Side-chain swaps in an antibody Fv against a Rhodopila globiformis nucleotidyltransferase domain

Target, a polymerase beta nucleotidyltransferase domain-containing protein: MGSSAELLQRFRRDAERLYPVRLDRAILFGSRARGDAREDSDWDIALFIADFDRGRESRPLNFLCADYRLRGLKVSAIGLPTNRHGVDPGLLKHIDHDGVSL

Starting Fv: VH: QVQLLESGAVLARPGTSVKISCKASGFTITSYMMHWVKQRPGQGLEWIGGNDLKKGRTMYDPKFQGRVTITADTSTSTVFMELSSLRSEDTAVYYCAREDYKNFAYWGQGTLVTVSS VL: DIQMTQSPSSLSASVGDRVTITCKASQDRRYYFSWYQQKPEKAPKSLIYYADDLADGVPSRFSGSGSGTDYTLTISSLQPEDFATYYCLQPGLDTVTFGGGTKVEIK

Folding the sequences together gives this model.
């Protein structure tokens, strides 16, 4: 319990360092945010990043997630533009409905 | 268009301080991580530190911790580096750079600091 | 104490040669290798970021590869304007480390 919370806090800080200046907020969503997660459920995180470029910037985020999975935190993070342009409305609905700020 | 214009060359005595500037145009300096890089004559590049003005966070390479101070003035779009207790090995060109995508995409022209023995 | 070993420190090559430069990090930082070109009395110029993505305006004869601790810059067919010093950079989450440089000279 404290180990997962500690790792999640570290993930948040590392994400800020990966996208310096540009990370606006990190939102936990999905089953972990709803409180109905299984022990092996992913930690679904939305990162709102100013001017996020999916083509150029997703790979380093994927590496960061893989690093945390090796440490025992099953992070599934997605980068999203802060202005929400081009984002699937269904995904935004889940984030807005269930989301908890980290 | 993005430009980084550094202040002019400096001749300094050992034990004194120098403060050099990097004036940014074509972007807002609070929107990007700004860095300083040292290069001694005939030597390689050494990172000094970086500044995240939006979050108020400054990072330094341990070799420079305690002797270097990186600051900024958003009203003039200028980043500064001050290096104190100057030694002969501080004779170098000092570059400012803007980080894009974890990459130093734009560089100033460099400022030569000469510390006379 | 993160160290970066860039090799070779210098090399001689002819126009048209394939040139390979390597960087080896002391720890697996897998994220962020970038490569820079520097000509005498000029600021460095970005070539490659995220290990293998070309910076804007960089000719396709430049390429990057690698993962883990081992990274490579390749120039497929050396041109006269490519004689310069090349640096790798590993921008970690907390610090930034440059390689020692590779001077590419005309043979």
């Amino acid at each position: 319990m404290g180990s997962s919370a500690e790792l999640l806090q570290r993930f948040r800080r590392d994400a800020e360092r990966l996208y310096p200046v540009r990370l606006d907020r990190a939102i936990l969503f999905g089953s972990r945010a709803r409180g109905d997660a299984r022990e092996d459920s992913d930690w679904d995180i939305a990162l709102f990043i100013a001017d996020f470029d999916r083509g150029r910037e997703s790979r380093p985020l994927n590496f960061l997630c893989a690093d945390y999975r090796l440490r025992g935190l099953k992070v599934s993070a997605i980068g999203l533009p802060t202005n929400r342009h081009g984002v699937d409305p269904g995904l935004l609905k889940h984030i807005d409905h269930d989301g908890v700020s980290l | 268009q993005v430009q980084l214009l550094e202040s002019g060359a400096v001749l300094a005595r050992p034990g004194t301080s120098v403060k050099i500037s990097c004036k940014a145009s074509g972007f807002t300096i609070t929107s990007y991580m700004m860095h300083w890089v040292k290069q001694r004559p005939g030597q390689g590049l050494e990172w000094i530190g970086g500044n995240d003005l939006k979050k108020g966070r400054t990072m330094y390479d341990p070799k420079f911790q305690g002797r270097v101070t990186i600051t900024a003035d958003t009203s003039t779009s200028t980043v500064f580096m001050e290096l104190s207790s100057l030694r002969s090995e501080d004779t170098a060109v000092y570059y400012c750079a803007r980080e894009d995508y974890k990459n130093f995409a734009y560089w100033g022209q460099g400022t030569l600091v000469t510390v006379s023995s | 104490d993160i160290q970066m070993t860039q090799s070779p420190s210098s090399l001689s090559a002819s126009v048209g040669d394939r040139v390979t430069i390597t960087c080896k990090a002391s720890q697996d930082r897998r994220y962020y290798f970038s490569w820079y070109q520097q000509k005498p009395e000029k600021a460095p110029k970005s070539l490659i970021y995220y290990a293998d993505d070309l910076a804007d305006g960089v000719p396709s004869r430049f390429s990057g590869s690698g993962s883990g601790t081992d990274y490579t810059l390749t120039i497929s067919s050396l041109q006269p304007e490519d004689f310069a010093t090349y640096y790798c950079l590993q921008p970690g989450l907390d610090t930034v480390t440059f390689g020692g440089g590779t001077k590419v000279e005309i043979k």

The site is largely helical, with hydrophobic L18, P20, V21, P60 and F63 among charged D14, R17, R56, E57, R59 and D67. Binder residues carry H: for the heavy chain or L: for the light chain, target residues have no prefix, and numbering is sequential along each chain. All structures are models, and the effects on binding are computed estimates that no experiment has tested. Each step modifies the best design so far.

Step 1 combines H:D52N and L:Y31I. In CDR-H2, H:D52 hydrogen-bonds to the V21 backbone, while L:Y31 in CDR-L1 only grazes P60, F63, L64 and D67. The result is a predicted gain, and both swaps are kept. L:I31 rests against L18, whereas H:N52 loses the hydrogen bond and H:Y101 leaves R56. The new hydrophobic contact may outweigh these losses, though neither swap is tested alone.

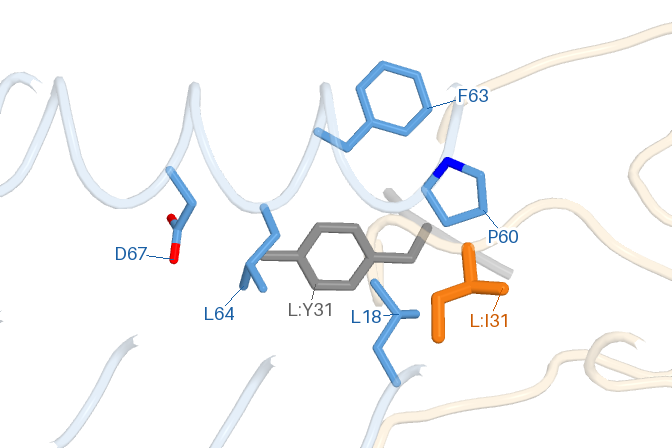
L:Y31I near L18, P60, F63, L64 and D67, with the old side chain gray, the new one orange and target residues blue. Here and below, any dashes link polar atoms that lie close in one sampled model; a bond that most other predictions lack is treated as absent in the text.

Step 2 makes L:Y49D, at a framework tyrosine that lies against R56 and hydrogen-bonds to it, and L:L93K, at a CDR-L3 leucine touching D14, R17 and L18. A large predicted loss follows. The model finds no reliable placement for the variant, plausibly because two packing side chains become charged, one of them a lysine beside R17.

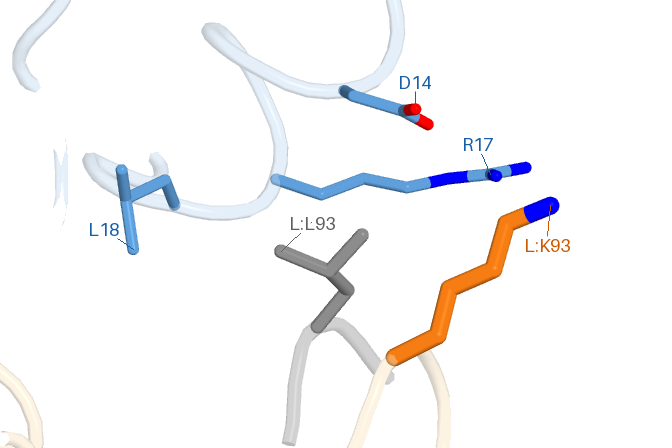
L:L93K overlaid on the earlier pose, with D14, R17 and L18.

Step 3 tests H:R57K, at a CDR-H2 arginine close to the similarly charged R17. It gives a predicted loss. The lysine makes no lasting contact, and since leaving a like charge would ordinarily help, the contacts do not explain the result.

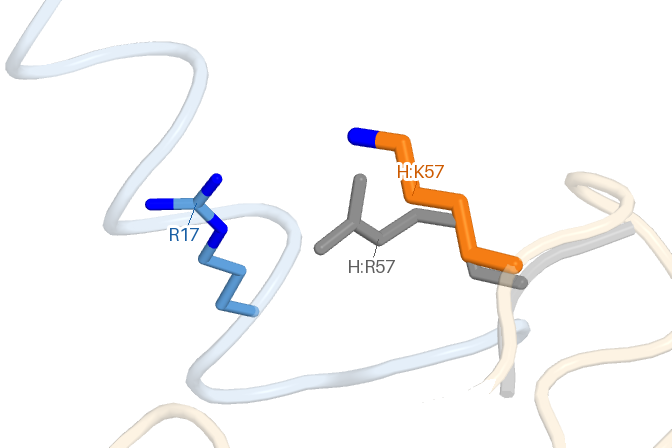
H:R57K shown with R17.

Step 4 brings together H:Y32D, H:Y101F and L:Y50P. H:Y32 in CDR-H1 brushes V21, and H:Y101 in CDR-H3 touches E57. L:Y50 in CDR-L2 lies across R56, E57 and P60, with a backbone hydrogen bond to R59. The predicted loss is large, and the binding mode becomes uncertain. Proline removes both an aromatic surface and a backbone NH, making it a likely but unisolated cause.

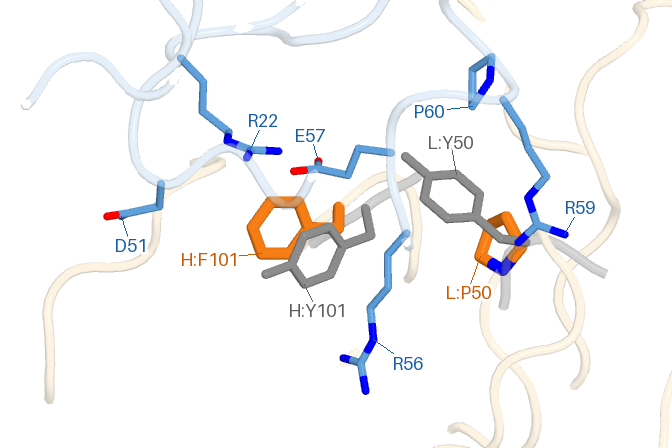
H:Y101F and L:Y50P overlaid on the earlier pose, with R56, E57, R59 and P60.

Step 5 pairs L:Y50L with L:L93I, altering the ring over R56, E57 and P60 and the leucine against D14, R17 and L18. This yields a large predicted loss, with no dependable pose. Both replacements are hydrophobic, which suggests that shape matters at one or both positions.

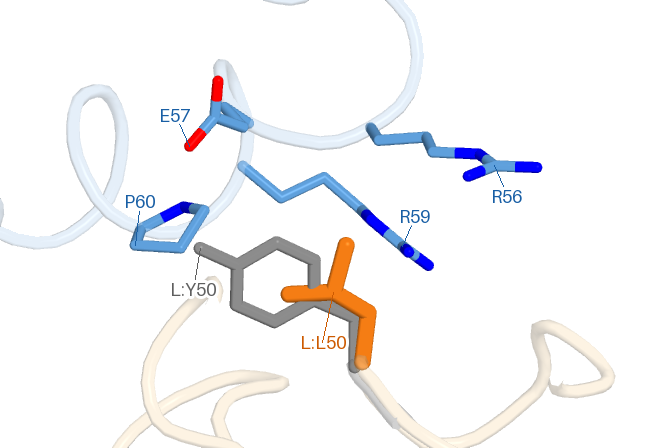
L:Y50L overlaid on the earlier pose, with R56, E57, R59 and P60.

In step 6, L:L93P replaces the same leucine, and H:K102A trims a CDR-H3 lysine that touches L18 and hydrogen-bonds to the R17 backbone. The outcome is a large predicted loss. The complex is too uncertain for contacts to be read. Proline may distort CDR-L3, but its effect cannot be separated here from that of the alanine.

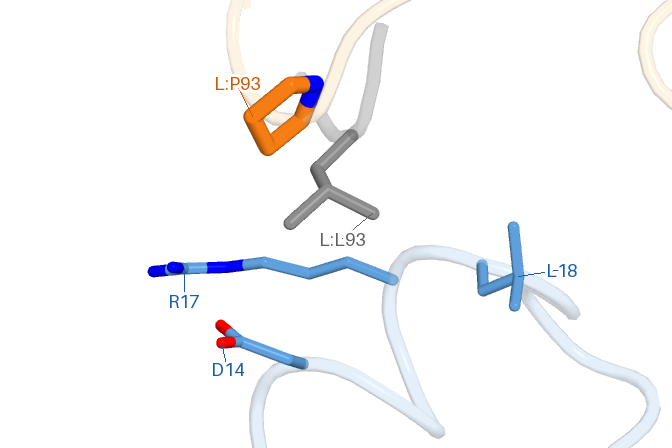
L:L93P overlaid on the earlier pose, with D14, R17 and L18.

Step 7 is L:Y32F, at a CDR-L1 ring now resting on R59 and F63. The swap produces a predicted loss and leaves the pose unsettled. Only a hydroxyl is removed, and it has no evident hydrogen bond to the target, so the cause is unclear.

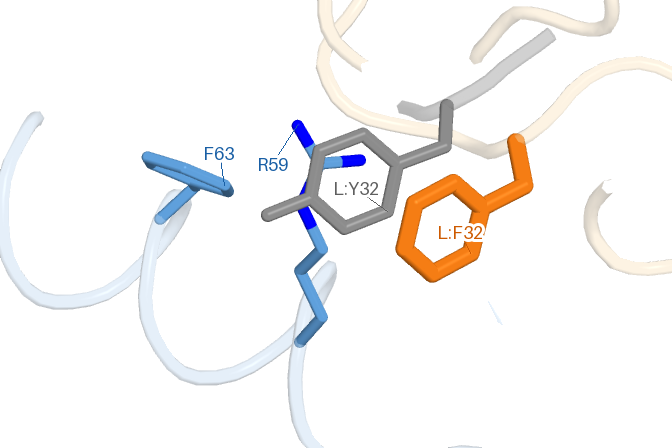
L:Y32F shown with R59 and F63.

Step 8 combines H:K102A, L:Y32L and L:D94T. The lysine contacts the R17 backbone and L18, the tyrosine lies on R59 and F63, and L:D94 in CDR-L3 forms a salt bridge with R17. Together they bring a predicted gain and are carried forward. The binder shifts, placing L:L32 against R17 and L18, while H:A102 scarcely reaches them and L:T94 has no regular partner. R17 now pairs with H:E99, and H:N52 and H:K55 hydrogen-bond to the P20 backbone. The hydrogen bonds from H:K54 to V21 and L:Y49 to R56 disappear, as does the bridge from H:K55 to E16. The benefit probably comes from the rearrangement as a whole. Tolerance of H:K102A here also points toward L:L93P as the trouble in step 6.

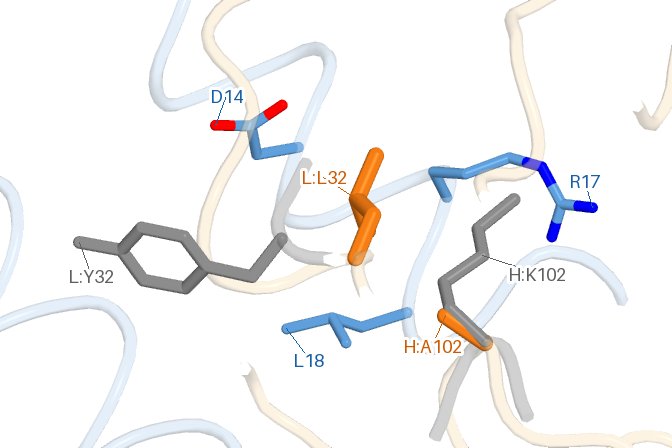
L:Y32L and H:K102A with D14, R17 and L18, the old binder overlaid on the new pose.

Step 9 introduces H:E99S, L:Y50I and L:V96Q. H:E99 in CDR-H3 holds the salt bridge with R17, L:Y50 now covers P60 and F63, and L:V96 in CDR-L3 skims R17. There is a predicted loss. Isoleucine retains the P60 and F63 contacts, but neither serine nor glutamine engages the target, and L:R29 loses a bridge to D14. The missing charge pairs are a likely explanation.

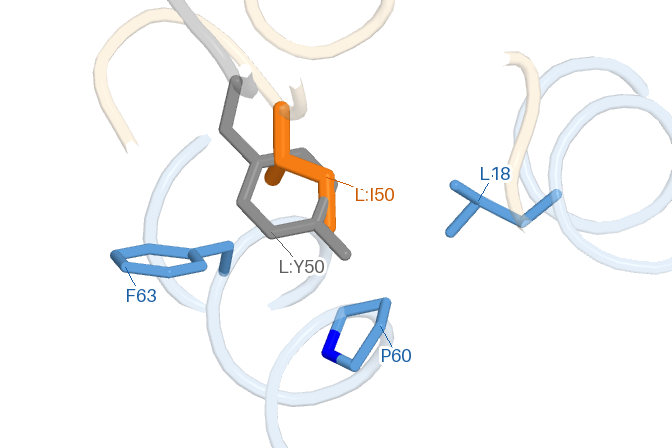
L:Y50I shown with L18, P60 and F63.

Step 10 changes CDR-L1 with L:D28G and L:R29Y. The aspartate has a salt bridge to R71 and a backbone hydrogen bond with R10, and the arginine pairs with D14 while lying near R10 and R13. The pair incurs a large predicted loss. Glycine hardly touches R71, and tyrosine settles against D14, Y68 and R71. That packing apparently cannot replace the salt bridges, and glycine may also loosen the loop.

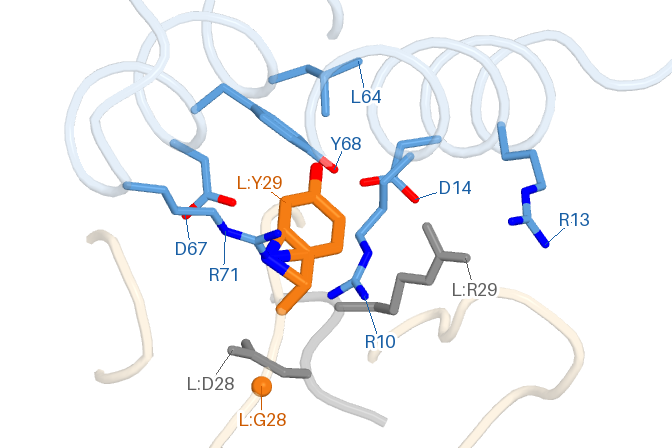
L:R29Y and L:D28G shown with R10, R13, D14, Y68 and R71.

Step 11 makes L:I31Y, L:D53Y and L:P91L. L:I31 touches D14, L18, F63 and L64, L:D53 in CDR-L2 bridges to R59 and touches F63, and L:P91 in CDR-L3 rests on R17. A predicted gain makes this the best design so far. The restored L:Y31 spans L18, P60, F63 and L64, L:Y53 lies against R56 and hydrogen-bonds to its backbone, and L:L91 stays on R17. Elsewhere, H:K55 regains E16 and H:Y101 returns to R56. The shifted pose may let L:Y31 cover a hydrophobic patch it originally only grazed, although credit belongs to the three swaps jointly.

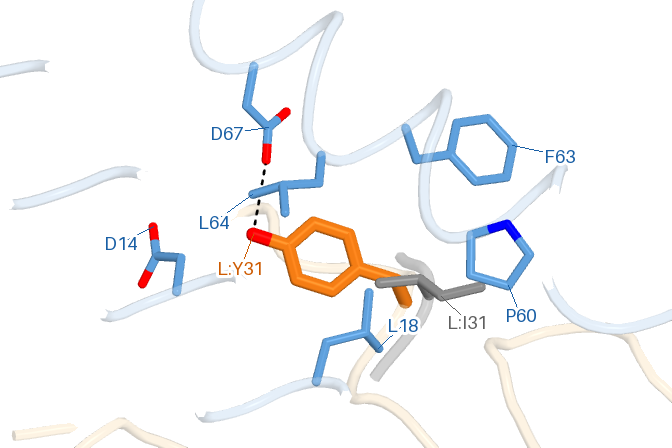
L:I31Y with D14, L18, P60, F63 and L64, the old binder overlaid on the new pose.

Step 12 tests L:Y49Q, at the framework ring that leans on R56. On its own it causes a large predicted loss. Glutamine makes no persistent contact, H:Y101 comes off R56, and L:Y31 comes off P60, although some heavy-chain contacts are added. The tyrosine seems both to support the arginine and to help position its neighbors.

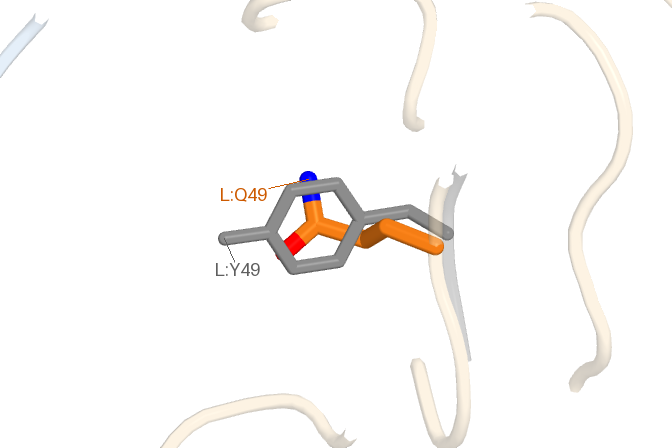
L:Y49Q, the old binder overlaid on the new pose, with no target residue near enough to draw.

Step 13 combines H:S31N, H:Y101K and L:L93V. H:S31 in CDR-H1 brushes V21, H:Y101 lies on R56 and E57, and L:L93 contacts R13, D14 and R17. The variant shows a large predicted loss. H:N31 remains peripheral, H:K101 keeps E57 but brings positive charge near R56, and the shorter L:V93 only just reaches D14 and R17. Repulsion and thinner packing could both contribute.

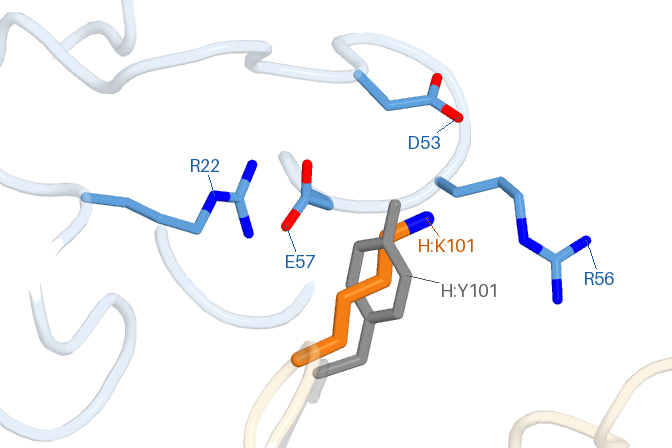
H:Y101K shown with R22, D53, R56 and E57.

Step 14 applies L:Y31D, L:Y50D and L:D52P. L:Y31 covers the patch from L18 to L64, L:Y50 sits on P60, and L:D52 in CDR-L2 pairs with R59. A large predicted loss results. The pose moves and L:D50 takes over the R59 bridge, while L:D31 makes only marginal contact and L:P52 none that lasts. Small charged side chains are probably poor substitutes for rings on this nonpolar surface.

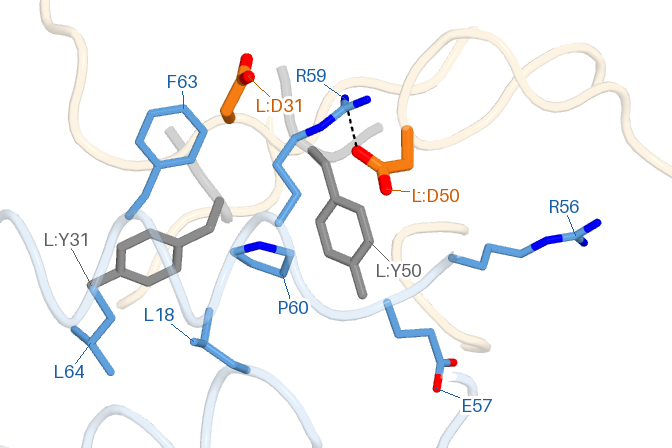
L:Y31D and L:Y50D shown with L18, R59, P60, F63 and L64.

Step 15 makes H:K54L, L:R30G and L:Y31M. H:K54 in CDR-H2 touches V21, L:R30 in CDR-L1 lies on F63 near R59, and L:Y31 occupies the hydrophobic patch. Here too the predicted loss is large. Leucine preserves the V21 contact, but glycine and methionine both disengage, and L:L32 leaves L18. This implicates the CDR-L1 swaps, perhaps because flexible replacements hold the patch poorly.

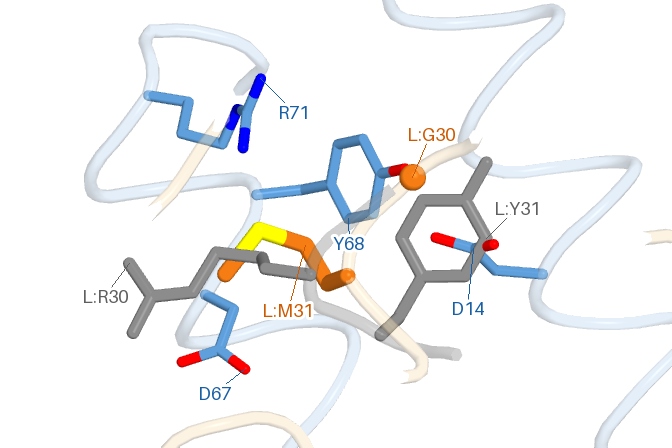
L:Y31M and L:R30G with D14, D67, Y68 and R71, the old binder overlaid on the new pose.

Step 16 is H:N103R, at a CDR-H3 asparagine with no consistent target contact. It delivers a predicted gain and is retained. The arginine lies near R56, a pairing that would normally repel, so the contacts offer no explanation for the improvement.

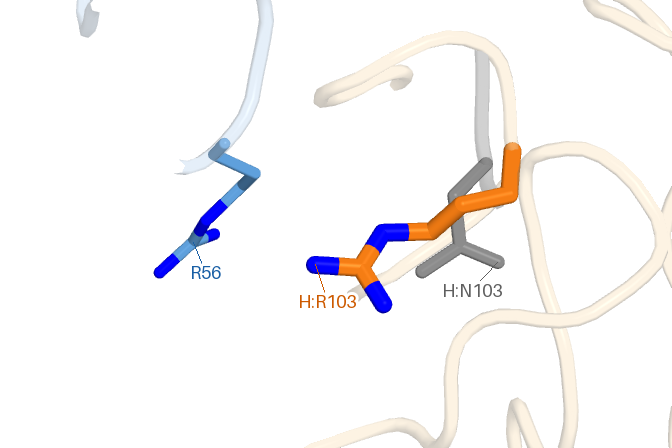
H:N103R shown with R56.

Step 17 combines H:T30N, H:S31D and L:R29W. Both CDR-H1 residues graze V21, and L:R29 forms a salt bridge with D14. The set gives a predicted loss. The heavy-chain replacements stay at the fringe of V21, while tryptophan only brushes R17, making the broken bridge the likeliest cause.

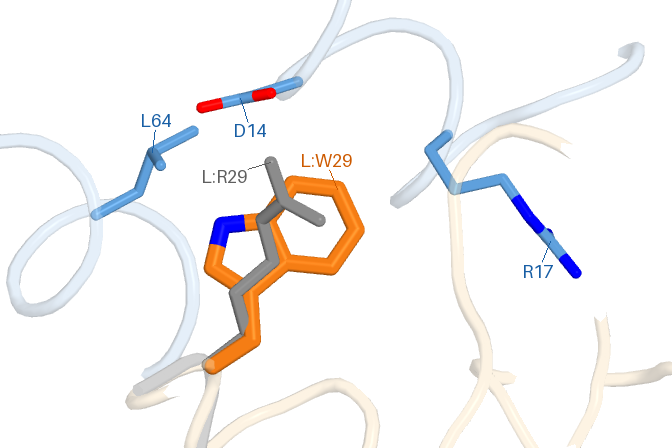
L:R29W shown with D14, R17 and L64.

The overall best design comes from step 16, with a large predicted gain over the start and a confidently modeled interface. It carries H:D52N, H:K102A, H:N103R, L:Y32L, L:D53Y, L:P91L and L:D94T, with L:Y31 back to its original identity.

Its sequence: VH: QVQLLESGAVLARPGTSVKISCKASGFTITSYMMHWVKQRPGQGLEWIGGNNLKKGRTMYDPKFQGRVTITADTSTSTVFMELSSLRSEDTAVYYCAREDYARFAYWGQGTLVTVSS VL: DIQMTQSPSSLSASVGDRVTITCKASQDRRYLFSWYQQKPEKAPKSLIYYADYLADGVPSRFSGSGSGTDYTLTISSLQPEDFATYYCLQLGLTTVTFGGGTKVEIK

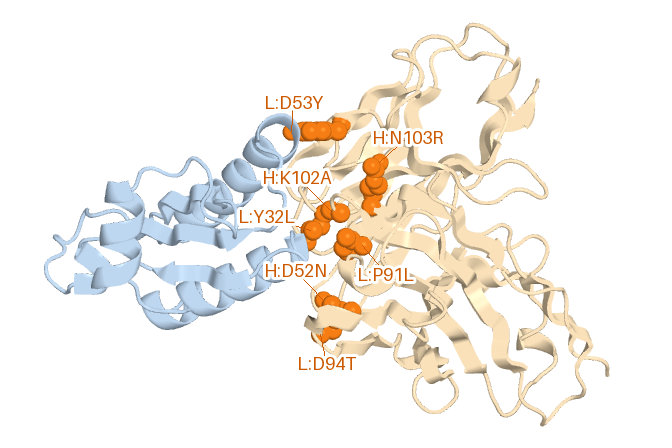
The whole final complex, with the target pale blue, the binder pale orange and side chains that differ from the start as orange spheres.

Against this target, the predictions favor hydrophobic cover for L18, P60, F63 and L64, supplied by aromatic L:Y31 and L:Y50 and aliphatic L:L32. They favor tyrosines around R56, most clearly L:Y49, joined by L:Y53 and H:Y101. R17 is best served by leucines at L:91 and L:93 and an acidic partner at H:99. Charge pairs surround this core, with L:R29 on D14, L:D52 on R59, and H:K55 and H:R57 on E16, while H:N52 hydrogen-bonds to the P20 backbone. Arginine is preferred at H:57 and H:103, for reasons the single swaps leave unexplained.

The predictions disfavor trading interface tyrosines for charged or small polar residues, placing proline or glycine in the contacting light-chain loops, and breaking the bridges to D14 or R17 without a replacement. Every variant that alters L:L93 also shows a large predicted loss. Most of these cautions rest on combined swaps, so they are less certain for any one position than the preference for tyrosine over glutamine at L:49.